User: The target is acetylcholine-binding protein from Lymnaea stagnalis: LDRADILYNIRQTSRPDVIPTQRDRPVAVSVSLKFINILEVNEITNEVDVVFWQQTTWSDRTLAWNSSHSPDQVSVPISSLWVPDLAAYNAISKPEVLTPQLARVVSDGEVLYMPSIRQRFSCDVSGVDTESGATCRIKIGSWTHHSREISVDPTTENSDDSEYFSQYSRFEILDVTQKKNSVTYSCCPEAYEDVEVSLNFRKKGRSEIL

The starting minibinder is: SARQAFAEANLKEVGRILKASHERRLKRKPEEEGKEPDEEEDRKANEKFREYLDEYVDEFMAQWNAM

Model: Every structure and effect described here is a computed prediction, with no experiment to confirm it.

User: The first mutant carries N10I, I17Y and R25K. The binder's Asn10 rests against target Trp53, and Ile17 against Gln55 and Leu112, while Arg25 touches Val106 and forms salt bridges with Asp108 and Glu110. True or false: relative to the start, these edits would favor binding.

Model: False; they are predicted to disfavor it strongly, so the start remains the running best. The mutant has no reliable placement on the target, and no single edit can be blamed.

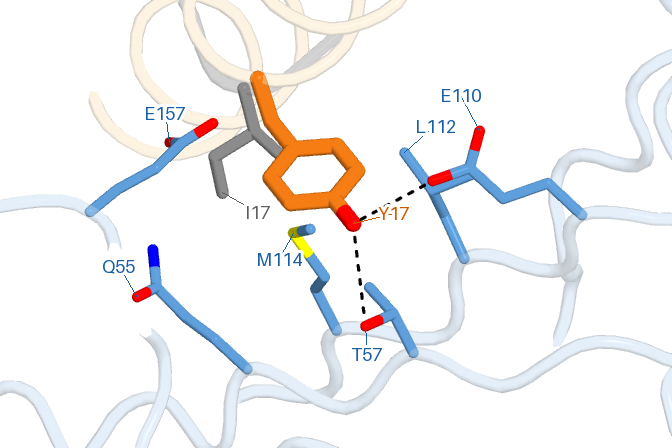
Close-up of I17Y, with the old side chain gray, the new one orange, and target residues including Gln55, Glu110 and Leu112 blue. Throughout, dashed lines are the polar contacts of just the one model drawn; the discussion ignores those that don't recur across predictions.

User: Binder Glu13 lies against target Trp53 and Met114, pairs with Lys34 and hydrogen-bonds to Tyr164. Binder Arg16 is near that same lysine, and Gln63 touches target Pro100. How would binding shift with E13K, R16G and Q63I?

Model: It is predicted to weaken greatly, leaving the pose uncertain. Lys13 may repel target Lys34, and glycine may loosen the first helix, but these effects are not separated.

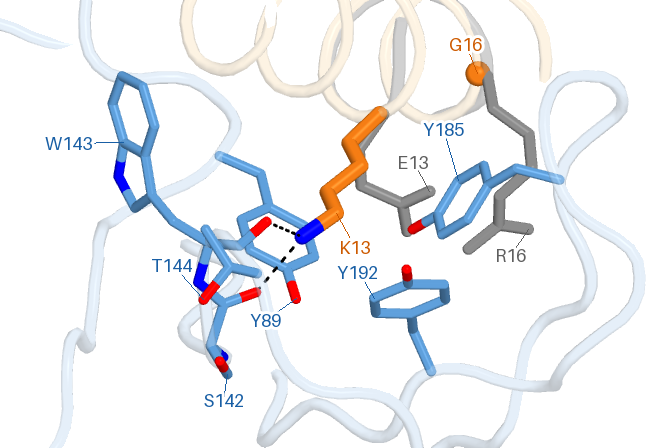
E13K and R16G, with the old binder overlaid on the new pose, near target Tyr89, Trp143 and Tyr185.

User: The binder's Lys12, on the first helix, only grazes target Glu163 and Tyr164. Should I expect K12M to leave binding intact, or change it?

Model: Expect a change, much for the worse. No dependable pose emerges. Such light contacts do not explain the loss, though the lysine's attraction to target Glu163 may matter.

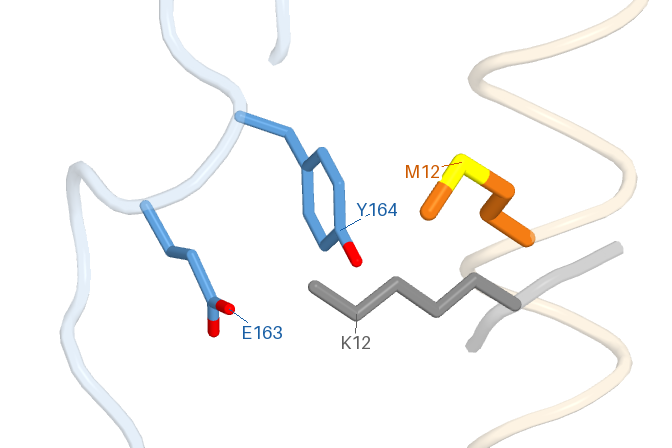
K12M beside target Glu163 and Tyr164.

User: Binder Ala9 sits against target Trp53 and Tyr164. On the second helix, Tyr52 touches target Pro71 and Asp72 and has a backbone hydrogen bond with Arg104, while Tyr56 meets target Leu102 and Arg104. What is the expected binding outcome of A9F, Y52Q and Y56Q?

Model: Greatly diminished binding is expected, with no clear placement. Phenylalanine may be too bulky for alanine's space, although losing both tyrosine rings could also contribute.

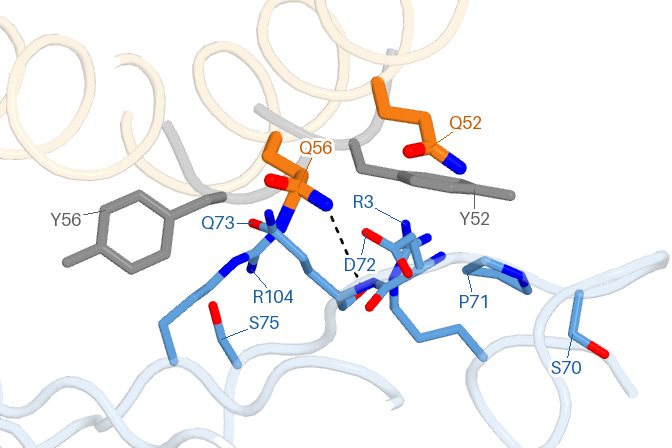
Y52Q and Y56Q with target residues including Pro71, Asp72 and Arg104.

User: Binder Asn10 contacts target Trp53, Ser21 hydrogen-bonds to target Glu110, and Trp64 covers target Thr99 and Pro100. True or false: relative to the running best, N10M, S21K and W64Q would favor binding.

Model: False; the prediction heavily disfavors them and gives no trustworthy contacts. Two small polar side chains grow longer and a broad ring disappears, any of which might spoil the fit.

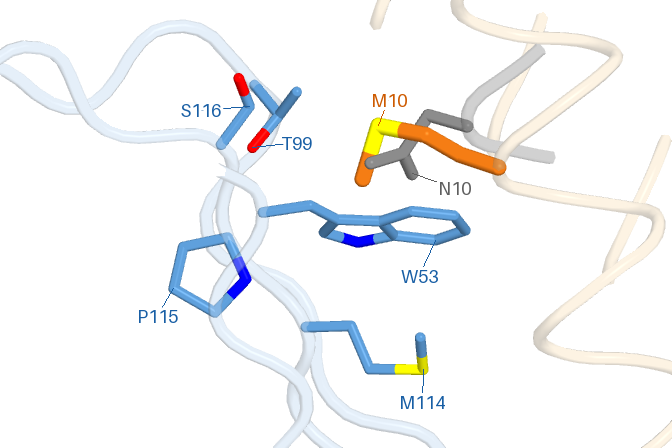
N10M among target Trp53, Met114 and Ser116.

User: Binder Arg25 lies on target Val106 and pairs with Asp108 and Glu110. How would binding shift if the binder took on R25V alone?

Model: It would likely weaken sharply, and the predicted pose is unreliable. Short, neutral valine cannot form those salt bridges, which suggests that this acidic patch needs a long, positive partner.

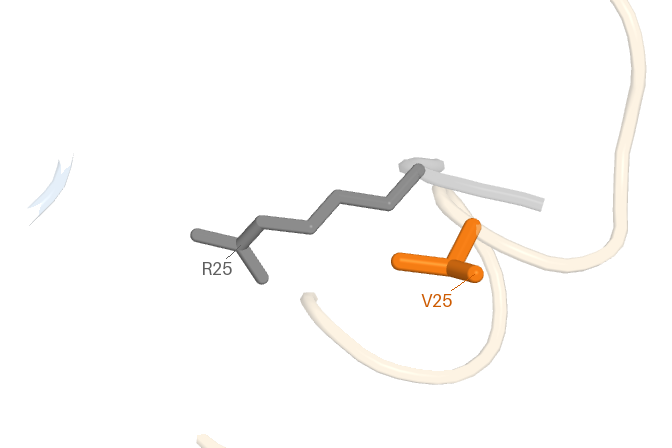
R25V, with the old binder superimposed on the new pose.

User: Binder Glu13 nestles against target Trp53 and Met114, with its carboxylate engaging Lys34 and Tyr164. Should I expect E13I to leave binding intact, or change it?

Model: Expect a large change for the worse. Ile13 still touches target Trp53, Met114 and Tyr164, but the salt bridge and hydrogen bond are gone. Elsewhere, binder Phe6 and Asn10 gain contacts, while Ala9, Val14 and Ser21 lose some. Nonpolar contact apparently cannot replace the carboxylate.

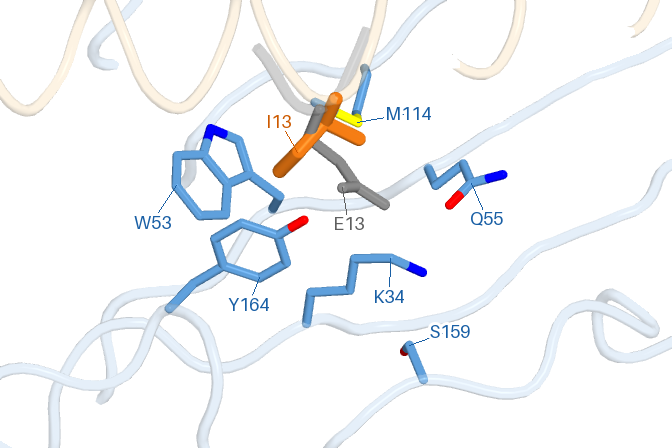
E13I surrounded by target Lys34, Trp53, Met114 and Tyr164.

User: Phe60, on the binder's second helix, leans on target loop residues Thr99 and Pro100. What is the expected binding outcome of F60T?

Model: Much poorer predicted binding, without a settled pose. Aromatic rings fit well against proline, and threonine is probably too small to cover that surface.

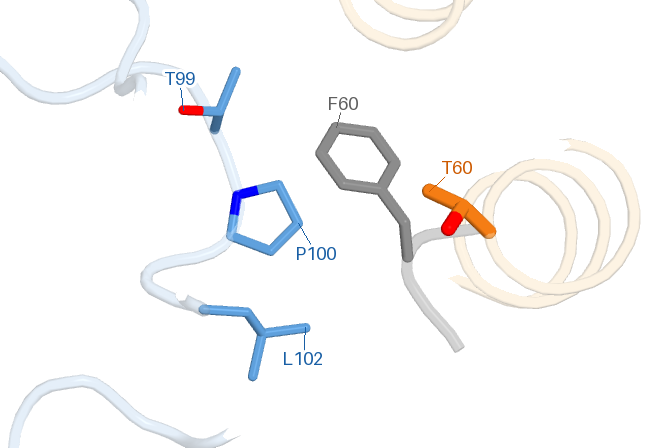
F60T next to target Thr99, Pro100 and Leu102.

User: Binder Leu18 touches target Arg104 and Leu112, Tyr56 touches target Leu102 and Arg104, and Gln63 meets target Pro100. True or false: L18W, Y56Q and Q63Y would favor binding.

Model: False; computed binding is far worse, and the new contacts are uncertain. Tryptophan may crowd the leucine's site, but the other edits could share the blame.

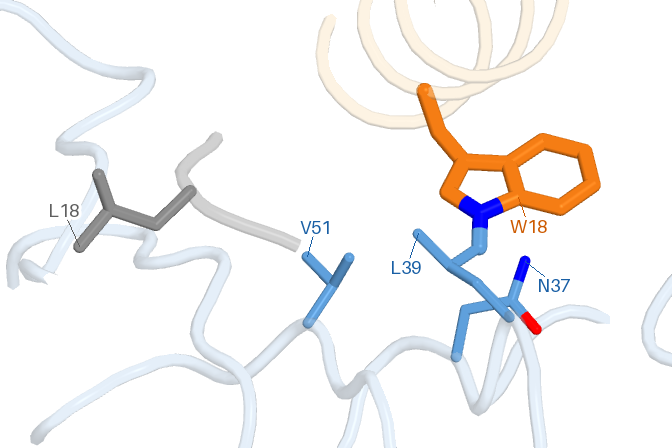
L18W, with the old binder overlaid on the new pose, near target Asn37, Leu39 and Val51.

User: Leu53, on the binder's second helix, only brushes target Arg104. How would binding shift with L53Q?

Model: It is predicted to strengthen, making this mutant the running best. Gln53 hydrogen-bonds to target Gln73, and binder Lys48 now reaches target Pro71 and the backbone of Ser67 and Ser70. Binder Tyr52 and Tyr56 lose some packing, but a better hold on this region plausibly outweighs that.

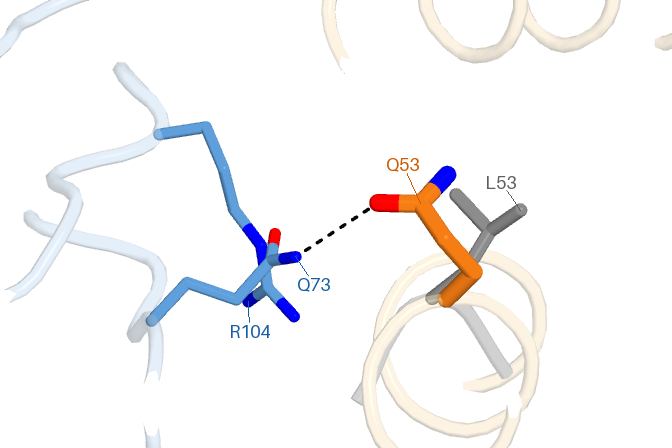
L53Q with target Gln73 and Arg104.

User: Binder Tyr52 now touches target Pro71 and Gln73 and keeps its backbone bond with Arg104. Binder Gln53 bonds to target Gln73, while Ala66 has no lasting contact. Should I expect Y52E, Q53L and A66K to leave binding intact, or change it?

Model: Expect a change for the better. All three carry forward, so leucine returns at 53, giving up the glutamine's hydrogen bond. Glu52 touches target Pro71 and Asp72, retains the Arg104 bond and hydrogen-bonds to the backbone of Asp72 and Gln73. Those bonds may offset the like charge of Asp72. Binder Lys66 makes no steady contact, but Glu52 is not tested alone, so the credit stays with the group.

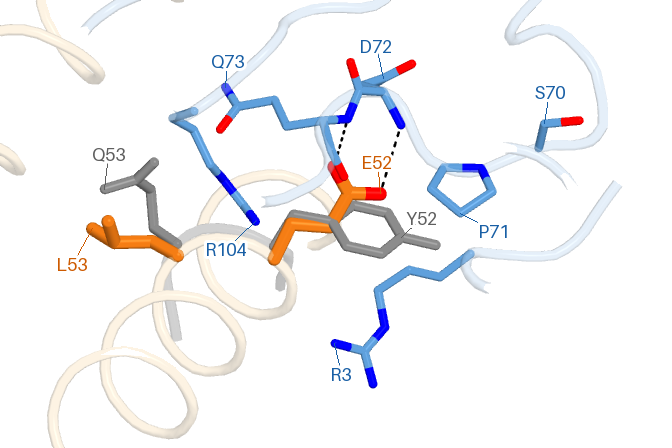
Y52E and Q53L near target Pro71, Asp72, Gln73 and Arg104.

User: Binder Phe6 sits against target Ile36 and Ser116, Ile17 against target Gln55 and Leu112, and Arg25 engages target Val106, Asp108 and Glu110. What is the expected binding outcome of F6Y, I17S and R25W?

Model: Severely diminished binding is predicted, with no credible pose. Losing the arginine's salt bridges is a plausible cause, given R25V, though the other edits may add to it.

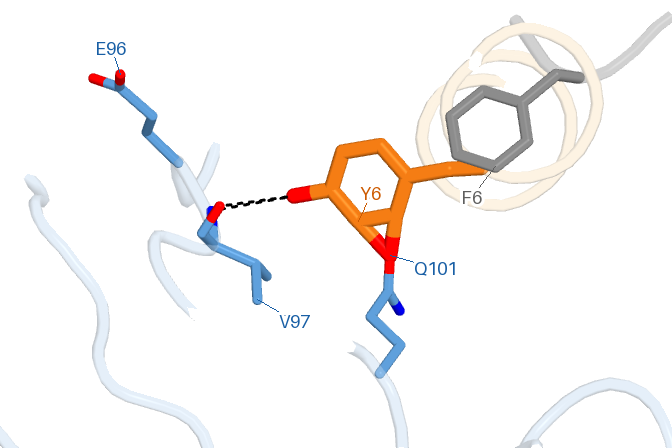
F6Y, with the old binder superimposed on the new pose, near target Glu96, Val97 and Gln101.

User: Binder Tyr56 rests on target Arg104 and Trp64 on target Thr99 and Pro100, while binder Asp58 has no stable partner. True or false: relative to the running best, Y56F, D58E and W64Y would favor binding.

Model: True, though the predicted gain is slight. All three join the running best. Phe56 touches target Ser75 as well as Arg104, Tyr64 keeps the tryptophan's contacts, and Glu58 stays unengaged. Binder Asn10 gains hydrogen bonds to target Ser116 and the Met114 backbone, and Phe6 reaches target Leu98, while Lys12 loses a salt bridge with target Glu163. The smaller aromatics may let the helices settle better, but no edit is isolated.

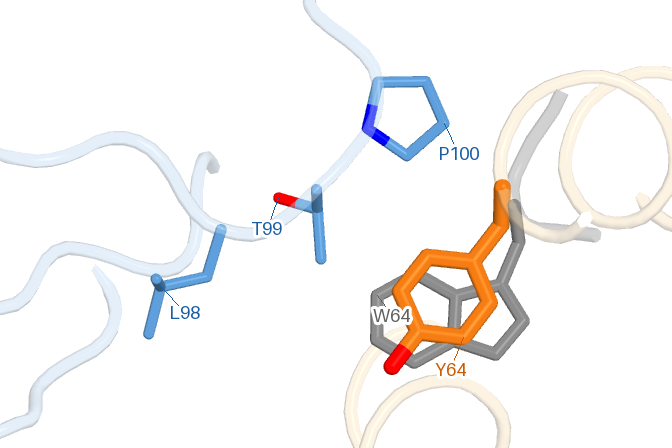
W64Y beside target Leu98, Thr99 and Pro100.

User: Binder Ile17 still lies against target Gln55 and Leu112. How would binding shift with I17Y alone?

Model: It is predicted to weaken, so isoleucine stays. Tyr17 keeps target Leu112 but leaves Gln55 for Thr57 and Glu110, hydrogen-bonding to the latter. Binder Lys12 regains its salt bridge, while Asn10 loses its bond to target Ser116. The contacts do not clearly explain the decline; the larger ring may nudge the helix out of place.

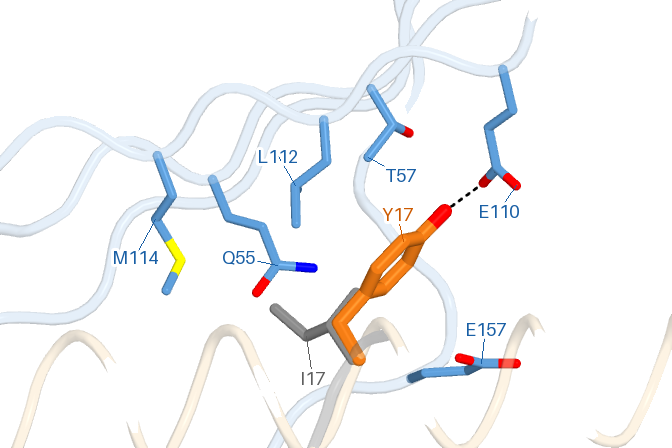
I17Y among target Gln55, Thr57, Glu110 and Leu112.

User: Binder Glu13 pairs with target Lys34, Arg25 with target Asp108 and Glu110, and Glu52 bonds to the target backbone at Asp72 and Gln73. Should I expect E13T, R25V and E52W to leave binding intact, or change it?

Model: Expect it to become far worse, so the running best stands. The mutant cannot be placed with confidence. It removes charged groups from three polar sites, and the single edits at 13 and 25 already suggest that those two are costly to lose.

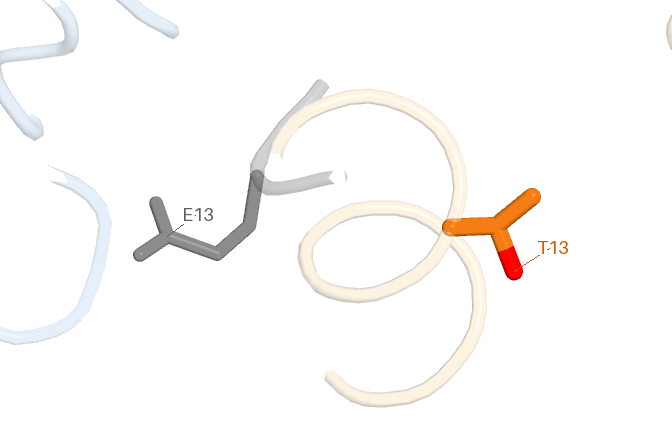
E13T, with the old binder overlaid on the new pose.

User: Which design is best overall, and what does this target want from a binder?

Model: The best carries Y52E, Y56F, D58E, W64Y and A66K, and is predicted to bind far better than the start. Its sequence is: SARQAFAEANLKEVGRILKASHERRLKRKPEEEGKEPDEEEDRKANEKFREELDEFVEEFMAQYNKM

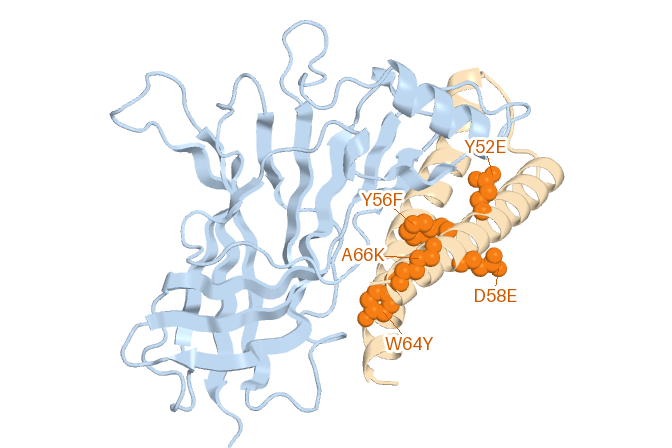
The whole final complex, with the target pale blue, the binder pale orange and side chains that differ from the start as orange spheres.

On the binder's first helix, the predictions favor glutamate at 13 for target Lys34 and Tyr164, arginine at 25 for target Asp108 and Glu110, and isoleucine over tyrosine at 17. Lysine at 12 also matters, for unclear reasons. Binder Phe6, Ala9, Asn10, Leu18 and Ser21 fill out this face, though none is tested alone.

On the second helix, they favor phenylalanine at 60 against target Thr99 and Pro100, and a hydrogen-bonding side chain near target Gln73, either glutamine at 53 or, within a combined mutant, glutamate at 52. Positions 56 and 64 accept smaller aromatics.

The predictions argue against neutralizing binder positions 12, 13 or 25 and against removing the ring at 60. Bulky replacements at 9 and 18 also look risky, although that evidence comes only from combined edits.